The target is a DinB-like domain-containing protein, possibly a single domain of it. Its binding site combines helices bearing aromatic and histidine side chains with loops rich in proline and other nonpolar residues.

Target sequence: MQHKIEFIQTGFIELVSSLNATKTGNWGKMNAQQMVEHIADFFKVSTGKIVFALTTPVEHLPKYKEFLLSDKAFKENTKAPVLPEEPLATRNSSMQNAIEELRNEINEFSSYFEENKLKTTLHPAFGELNFDEWVLLHYKHLQHHAKQFGLI

The starting design, a 70-residue minibinder with three helices: DEDKEFYKMMAKDFVRGLRREVKKEVGDKGPELVEKLLEEVLKDPEGAAEMSMFQMMPVLEKIIEEVRKQ

Here is the predicted structure of the unmutated complex.
């Protein structure tokens, strides 16, 4: 658990700090800045800044939890589905600003749960997640994109 | 093949949830476009699972944009 928290809080930022904004990944359609901004949005879901309705039937949630608690990684080298064909346009004027946005969202994630690690926020696929469950999901997600860009 | 069955379940859950949210936003025209677009997604359930985990919001926004252009 602690090494996952350290990777989320500092390790990932150090890895992406070497990327040029326009570098593309080994798979997928995002460039580096788009990837960093995508991850920042994902942290906004974990702190409730972005809210999306649950899409998973309640009876399926235990299987999603099994995947979350496992050491299984997300699949690499998948062909992107036809939609969306284009990643979202970048919102920051530079890669540096995008990284700073991500750093701020990661810090807010840690602070959000500091008072009560048992409170939850809703993930549209995985359901209500507490701090430890969000750490597992963020770790899988960050590992996925680090591999995507050849950083690990 | 248990992992592949899980990814198929995720893809189907994603498709159903997306239909519901698109219908809320743009009415009955949305589900038809969702079906066309997601036929390709279901050909690769592992890619669909990745999309459902990380890209629900961008996909929804793109579909809504496409419906509003019609």
């Amino acid at each position: 658990m602690q090494h996952k928290i350290e990777f989320i809080q500092t390790g990932f930022i150090e890895l992406v700090s070497s990327l040029n904004a326009t570098k593309t990944g080994n798979w997928g359609k995002m460039n580096a800045q788009q990837m960093v901004e995508h991850i920042a949005d994902f942290f906004k879901v974990s702190t409730g800044k972005i809210v999306f309705a649950l899409t998973t039937p309640v009876e399926h949630l235990p299987k999603y939890k099994e995947f979350l608690l496992s050491d299984k990684a997300f699949k690499e080298n998948t062909k992107a589905p036809v939609l969306p064909e284009e990643p979202l346009a970048t919102r920051n004027s530079s890669m540096q600003n995008a990284i700073e946005e991500l750093r701020n969202e990661i810090n807010e994630f840690s602070s959000y749960f500091e008072e009560n690690k048992l409170k939850t926020t809703l993930h549209p696929a995985f359901g209500e997640l507490n701090f430890d469950e969000w750490v597992l999901l963020h770790y899988k997600h960050l590992q996925h994109h680090a591999k995507q860009f050849g950083l690990i | 093949d248990e992992d592949k069955e899980f990814y198929k379940m995720m893809a189907k859950d994603f498709v159903r949830g997306l239909r519901r949210e698109v219908k809320k936003e743009v009415g009955d025209k949305g589900p038809e476009l969702v079906e066309k677009l997601l036929e390709e997604v279901l050909k690769d359930p592992e890619g669909a699972a990745e999309m459902s985990m990380f890209q629900m919001m961008p996909v929804l926004e793109k579909i809504i944009e496409e419906v509003r252009k019609q």

Binder helix 1 lies against target His60, Tyr64 and Phe67, and helix 2 meets the target loop around Pro81. Helix 3 reaches target Phe42, Phe52, Phe74 and His141.

Every structure and binding effect described here is computed, not measured. Each candidate is made from the baseline, the best design so far, and compared with it. Substitutions always refer to the binder.

## Candidate 1: Positions 13 and 16

What happens when helix 1 takes Asp13Thr and Arg16Phe?

Prediction: The pair is expected to impair binding and is dropped. Asp13 hydrogen-bonds to target His60 and Tyr64, whereas threonine only rests against target Thr56. Arg16 has no stable partner, and phenylalanine merely grazes target Thr55. The lost hydrogen bonds are a plausible cause, though the substitutions cannot be separated.

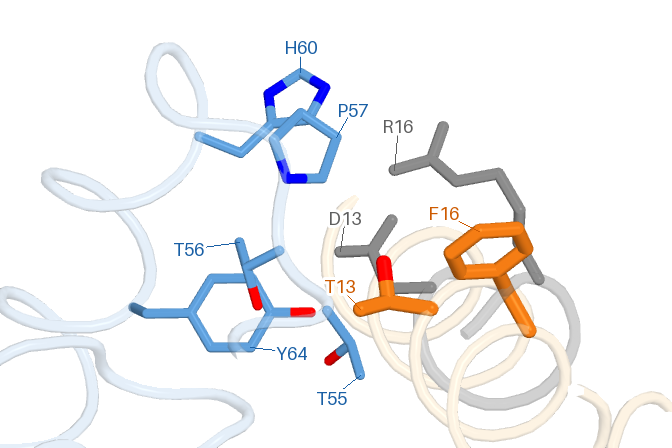
Asp13Thr and Arg16Phe near target Thr55, Thr56, His60 and Tyr64, with old side chains gray, new ones orange and target residues blue. The close-ups each come from a single predicted structure, whose polar contacts are dashed; the description keeps to bonds found in a majority of the models.

## Candidate 2: Position 51

How does Met51Tyr in helix 3 fare?

Prediction: Computed binding is about the same, so the baseline stays. Methionine lies against target Pro81, and the broader tyrosine also reaches target Leu83 and Pro84. Touching more of this loop brings no evident advantage.

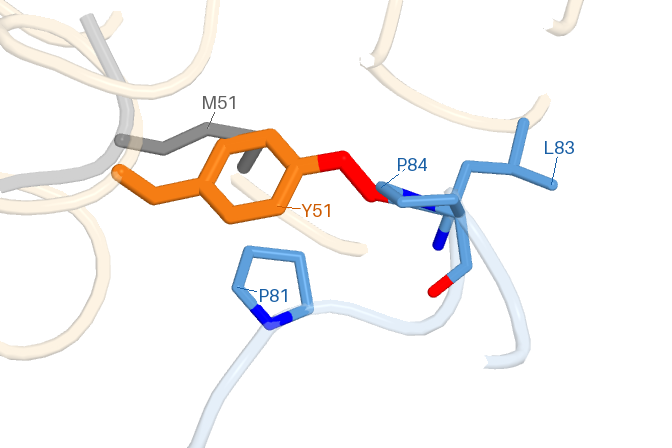
Met51Tyr beside target Pro81, Leu83 and Pro84.

## Candidate 3: Positions 41 and 53

What follows from Val41Trp in helix 2 with Met53Gln in helix 3?

Prediction: Little change in binding is expected, and neither is kept. Tryptophan meets target Pro81, as valine does. Glutamine retains target Phe74 but gives up methionine's contacts with target Phe67 and Phe126 and its backbone hydrogen bond to target His123. The contacts do not explain why this costs so little.

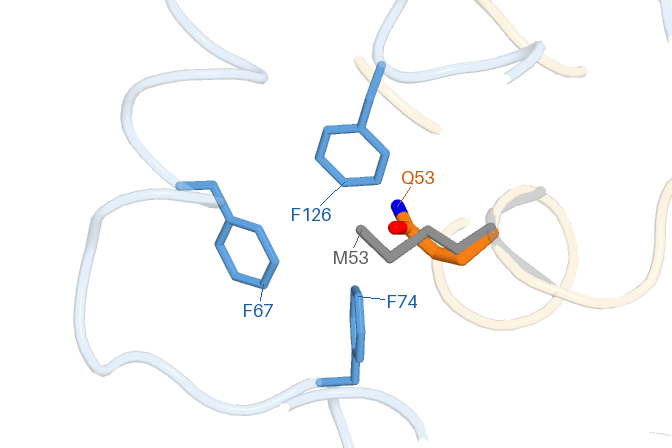
Met53Gln with target Phe67, Phe74 and Phe126.

## Candidate 4: Position 56

What does Met56Tyr do in helix 3?

Prediction: It is predicted to improve binding and becomes the baseline. Old and new side chains both sit against target Phe52 and Thr55. Since the partners are unchanged, the benefit may lie in fit: a flat, rigid ring could suit the target's phenylalanine better than a flexible chain.

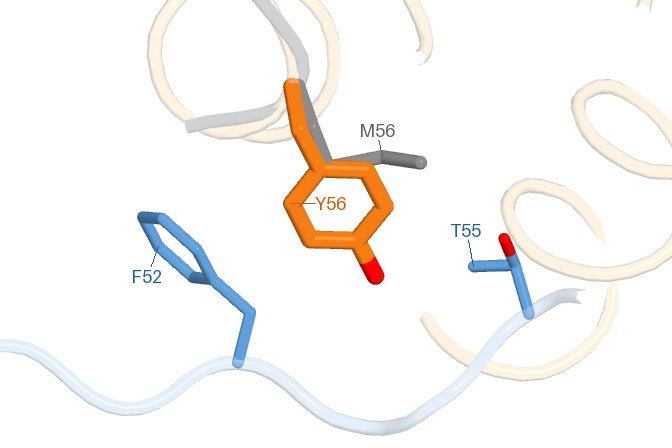
Met56Tyr beside target Phe52 and Thr55.

## Candidate 5: Position 51 in a new setting

With binder Tyr56 in place, how does Met51Tyr behave?

Prediction: This is a poorer predicted binder, so methionine stays. Here Met51 touches target Pro81 and Leu83, while tyrosine shifts to target Ala80 and Pro81. The same substitution is neutral in the starting design, suggesting that the ring's fit depends on the rest of the helix.

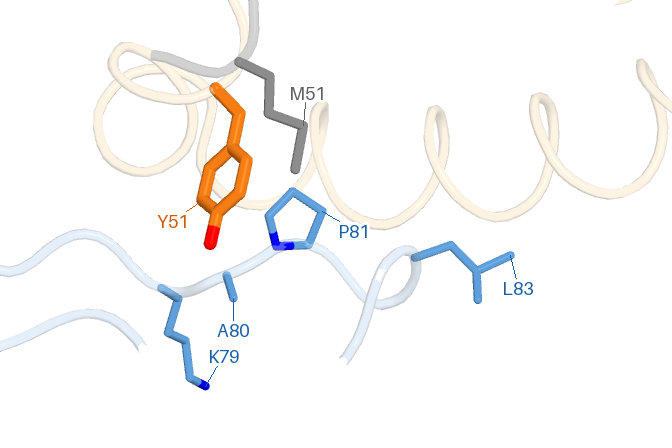
Met51Tyr near target Ala80, Pro81 and Leu83.

## Candidate 6: Position 54

What if Phe54Ile replaces a ring in helix 3 with a branched chain?

Prediction: The result is a predicted loss, and the baseline holds. Phe54 nestles among target Phe42, Phe74, Leu137 and His141. Isoleucine loses Leu137, although it adds target His144 and a backbone hydrogen bond to target His38. This largely aromatic pocket seems to prefer a ring.

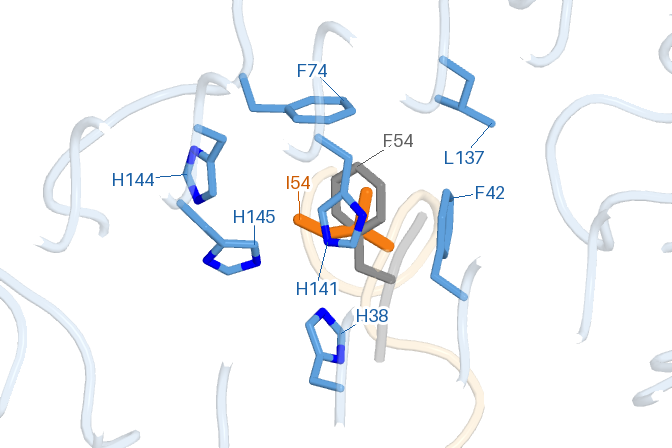
Phe54Ile among target His38, Phe42, Phe74, Leu137, His141 and His144.

## Candidate 7: Positions 13 and 47

How do Asp13Met in helix 1 and Gly47His in helix 3 act together?

Prediction: They bring a large predicted loss and are discarded. Methionine stays against target Pro57 but cannot reproduce aspartate's hydrogen bonds to target His60 and Tyr64. Histidine hydrogen-bonds to target Asn77, which glycine only brushes. As in candidate 1, suspicion falls on removing Asp13, though the added bulk at position 47 may contribute.

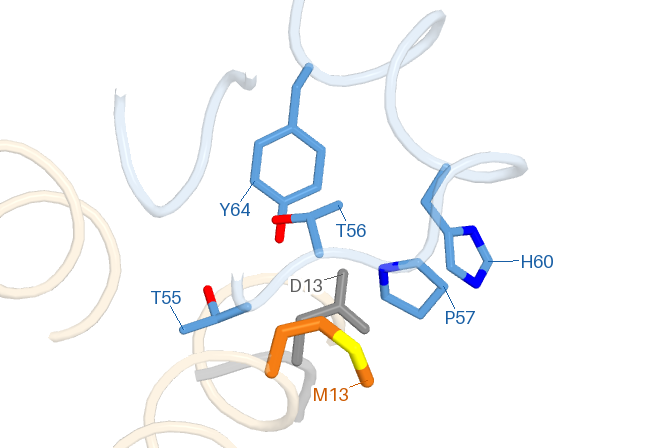
Asp13Met near target Pro57, His60 and Tyr64.

## Candidate 8: Position 7

What is the effect of Tyr7Asp in helix 1?

Prediction: It is predicted to impair binding, so tyrosine remains. The ring lies along target Lys75, which the short aspartate hardly reaches, and binder Ile63 also loses target Leu83. An acid near a lysine does not guarantee a salt bridge, and here it may simply remove useful nonpolar surface.

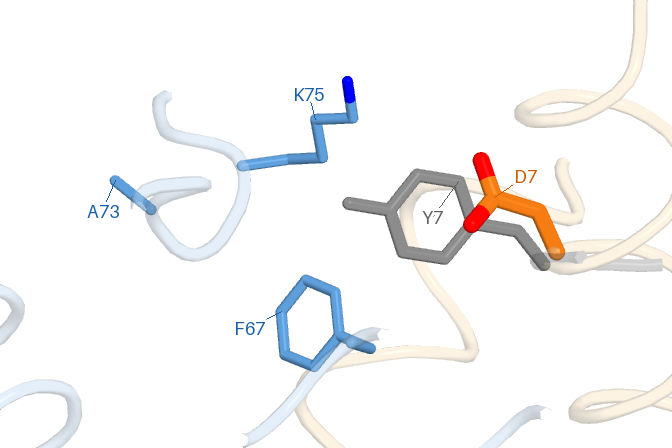
Tyr7Asp with target Phe67, Ala73 and Lys75.

## Candidate 9: Position 1

Does Asp1Asn, in the binder's opening loop, make a difference?

Prediction: Modelled binding is essentially unchanged, and the substitution is not adopted. Neither residue makes lasting contact with the target, so this charge probably matters little.

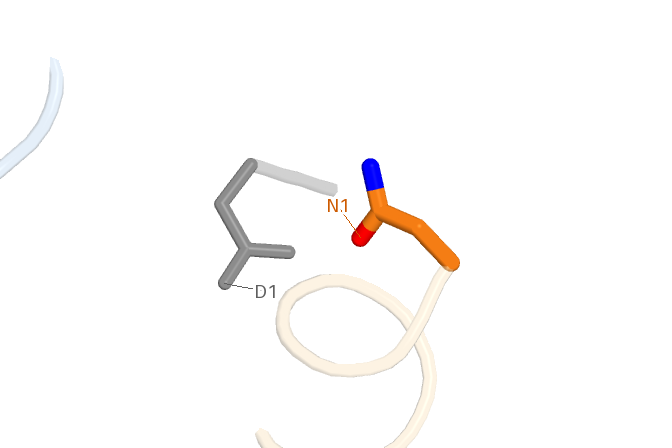
Asp1Asn, with the old binder laid onto the new pose and no target residue close enough to draw.

## Candidate 10: Positions 20 and 54

What comes of Arg20Lys in helix 1 with Phe54Tyr in helix 3?

Prediction: The candidate is a poorer predicted binder and is set aside. Arginine hydrogen-bonds to the backbone of target Leu54, while lysine, despite the same charge, finds no steady partner. Tyrosine keeps target Phe42, Phe74 and His141 but loses Leu137. On this evidence, either substitution could be responsible.

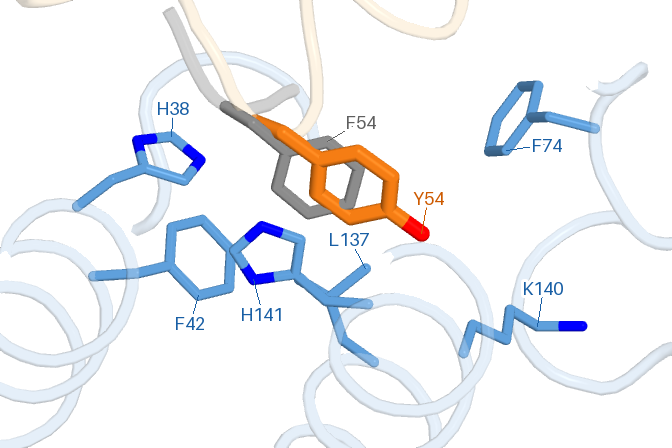
Phe54Tyr among target Phe42, Phe74, Leu137 and His141.

## Candidate 11: Positions 50 and 62

How does helix 3 respond to Glu50Ser and Lys62Tyr?

Prediction: Expected binding stays about level, and the baseline stands. Serine lacks glutamate's hydrogen bond to target His144. Tyrosine spreads over target Val82, Leu83 and Pro84, where lysine meets only Pro84. A loss and a gain may cancel, or both may be small.

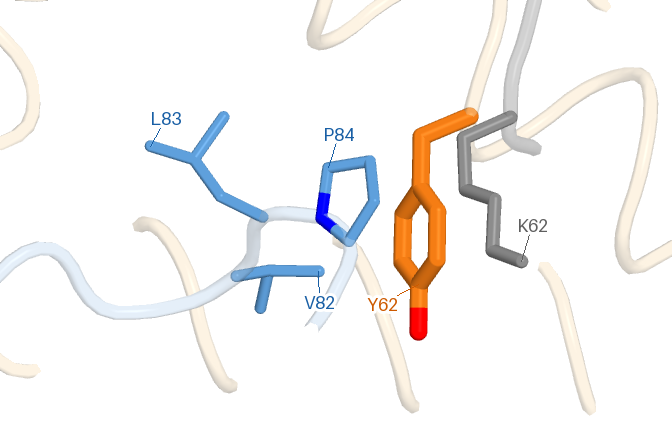
Lys62Tyr beside target Val82, Leu83 and Pro84.

## Candidate 12: Position 21

What does Glu21Met in helix 1 bring?

Prediction: It gives a predicted loss and is not kept. Either side chain only skims target Ala53, but with methionine, binder Arg20 loses its hydrogen bond to target Leu54, and binder Phe54 parts from target Leu137. The effect may therefore be indirect.

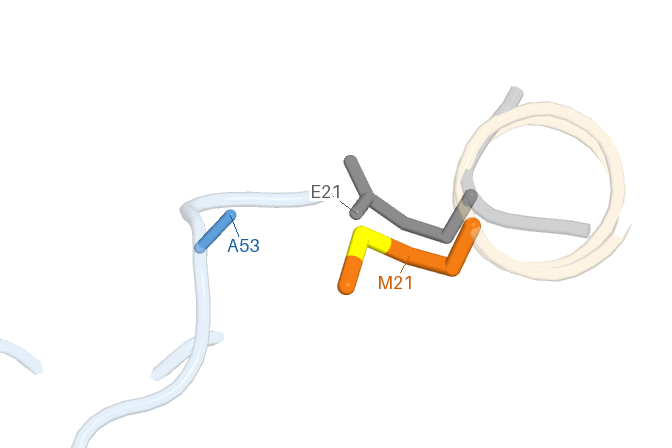
Glu21Met near target Ala53.

## Candidate 13: Positions 13 and 54

What happens when Asp13Leu accompanies Phe54Ile?

Prediction: The pair is predicted to impair binding severely and is rejected. The binder cannot be placed reliably, so its new contacts are unknown. Leucine cannot supply aspartate's hydrogen bonds to target His60 and Tyr64, and isoleucine alone is already unfavorable beside target Phe42 and Phe74. Helices 1 and 3 may each lose an anchor.

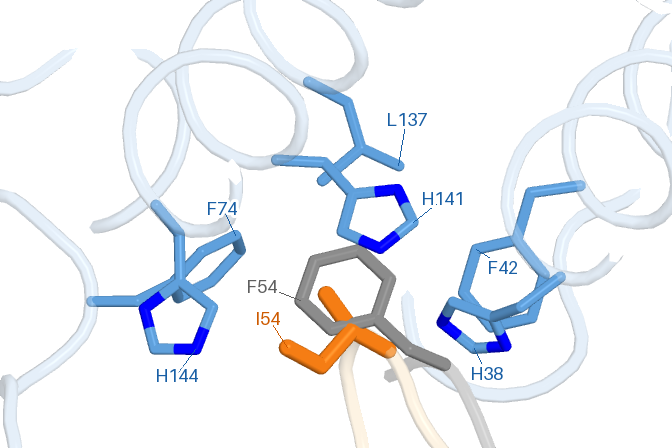
Phe54Ile with target Phe42, Phe74, Leu137 and His141.

## Candidate 14: Positions 47 and 55

Where do Gly47Thr and Gln55Gly, both in helix 3, lead?

Prediction: No clear change in binding is computed, so neither carries forward. Position 47 trades a glancing contact with target Asn77 for equally faint ones with target Thr78 and Ala80. Position 55 gives up its light touch on target Met30, His38 and Pro84. Both positions appear peripheral in this candidate.

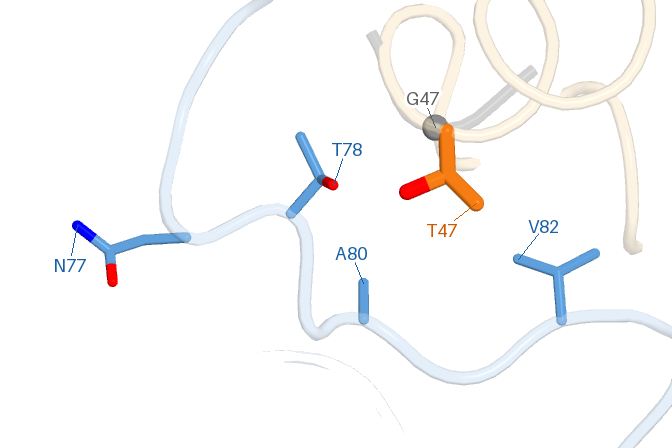
Gly47Thr near target Asn77, Thr78 and Ala80.

## Candidate 15: Position 54 alone

How does Phe54Tyr fare by itself?

Prediction: Modelled binding is about equal, and phenylalanine stays. Tyrosine holds target Phe42, Phe74 and His141 while losing Leu137. Isoleucine loses Leu137 too, so the ring seems to matter more than that contact. This result also points to Arg20Lys as the likely liability in candidate 10.

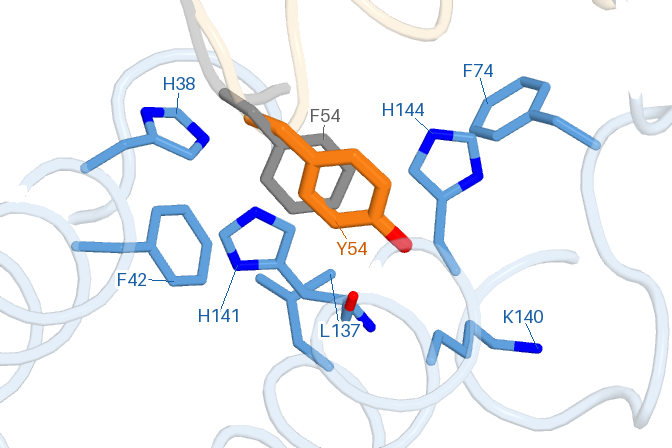
Phe54Tyr amid target Phe42, Phe74, Leu137, His141 and His144.

## Candidate 16: Positions 50 and 66

What if Glu50Gln and Glu66Leu remove negative charges from helix 3?

Prediction: This is a better predicted binder and becomes the baseline. Glutamine preserves the hydrogen bond to target His144 and adds packing against target Phe74. Position 66 has no steady target contact before or after. Nearby, binder Glu46 gains a hydrogen bond to the backbone of target Lys75, and binder Met53 regains target Phe67.

A neutral amide may sit more comfortably than an acid beside an aromatic ring. Leucine could also help by stabilizing the helix, so the credit belongs to the pair.

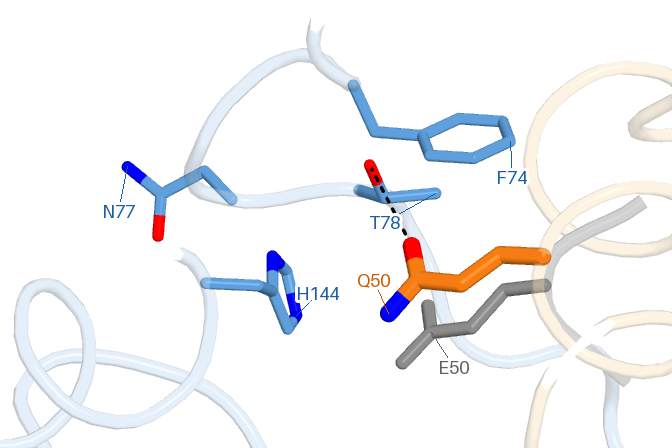
Glu50Gln with target Phe74, Asn77, Thr78 and His144.

## Candidate 17: Positions 51 and 65

On this baseline, what do Met51Tyr and Glu65Arg do in helix 3?

Prediction: Together they give a predicted loss and are left out. Position 51 moves from target Pro81 to Leu83, while position 65 engages the target in neither form. Binder Glu46 loses its hydrogen bond to target Lys75, and binder Gln50 and Tyr56 lose target Phe74 and Pro124, respectively. The bulky ring may displace the helix, though arginine's role is not isolated.

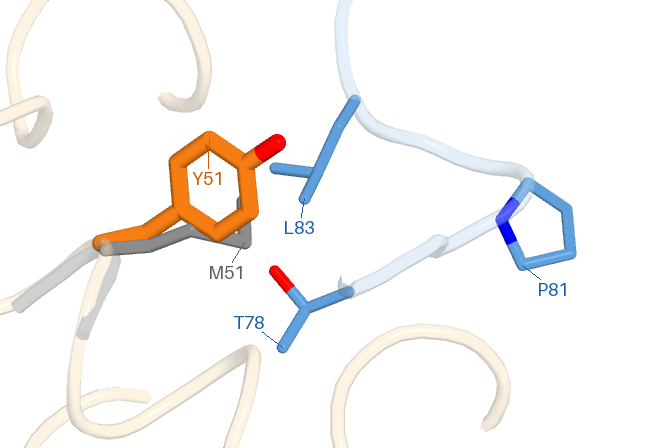
Met51Tyr near target Thr78, Pro81 and Leu83.

The best design overall is candidate 16, carrying Glu50Gln, Met56Tyr and Glu66Leu. It is a far better predicted binder than the starting design, and its interface is modelled with confidence.

Final sequence: DEDKEFYKMMAKDFVRGLRREVKKEVGDKGPELVEKLLEEVLKDPEGAAQMSMFQYMPVLEKIIELVRKQ

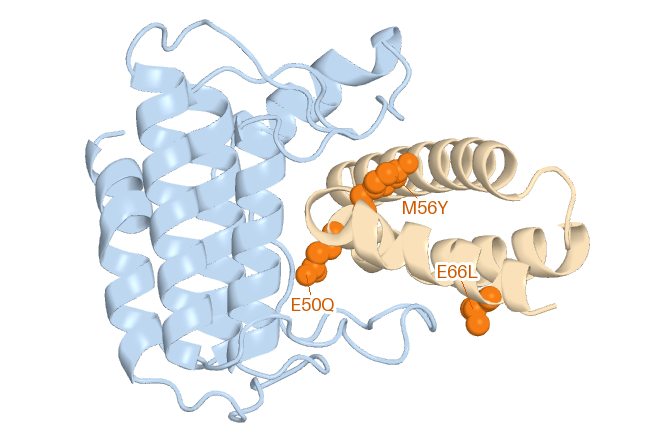
The whole final complex, with the target pale blue, the binder pale orange, and Glu50Gln, Met56Tyr and Glu66Leu as orange spheres.

On binder helix 3, the predictions favor rings against the target's aromatic patches. Position 54 suits phenylalanine or tyrosine among target Phe42, Phe74 and His141, and position 56 prefers tyrosine to methionine beside target Phe52. Glutamine at position 50, bridging target Phe74 and His144, is favored in combination with binder Leu66.

On helix 1, they favor specific polar partners: binder Asp13 for target His60 and Tyr64, and binder Arg20 for the backbone of target Leu54. Every candidate lacking Asp13 is a poorer predicted binder, although each carries a second substitution. Binder Tyr7 and Glu21 are also worth retaining.

The predictions argue against stripping away those hydrogen bonds, putting isoleucine at position 54, or replacing the binder's flexible Met51 with tyrosine once Tyr56 is present. Extra bulk against the target loop from Pro81 to Pro84 brings no predicted gain. What this target appears to reward is well-fitted aromatic packing from helix 3, supported by hydrogen bonds from helix 1.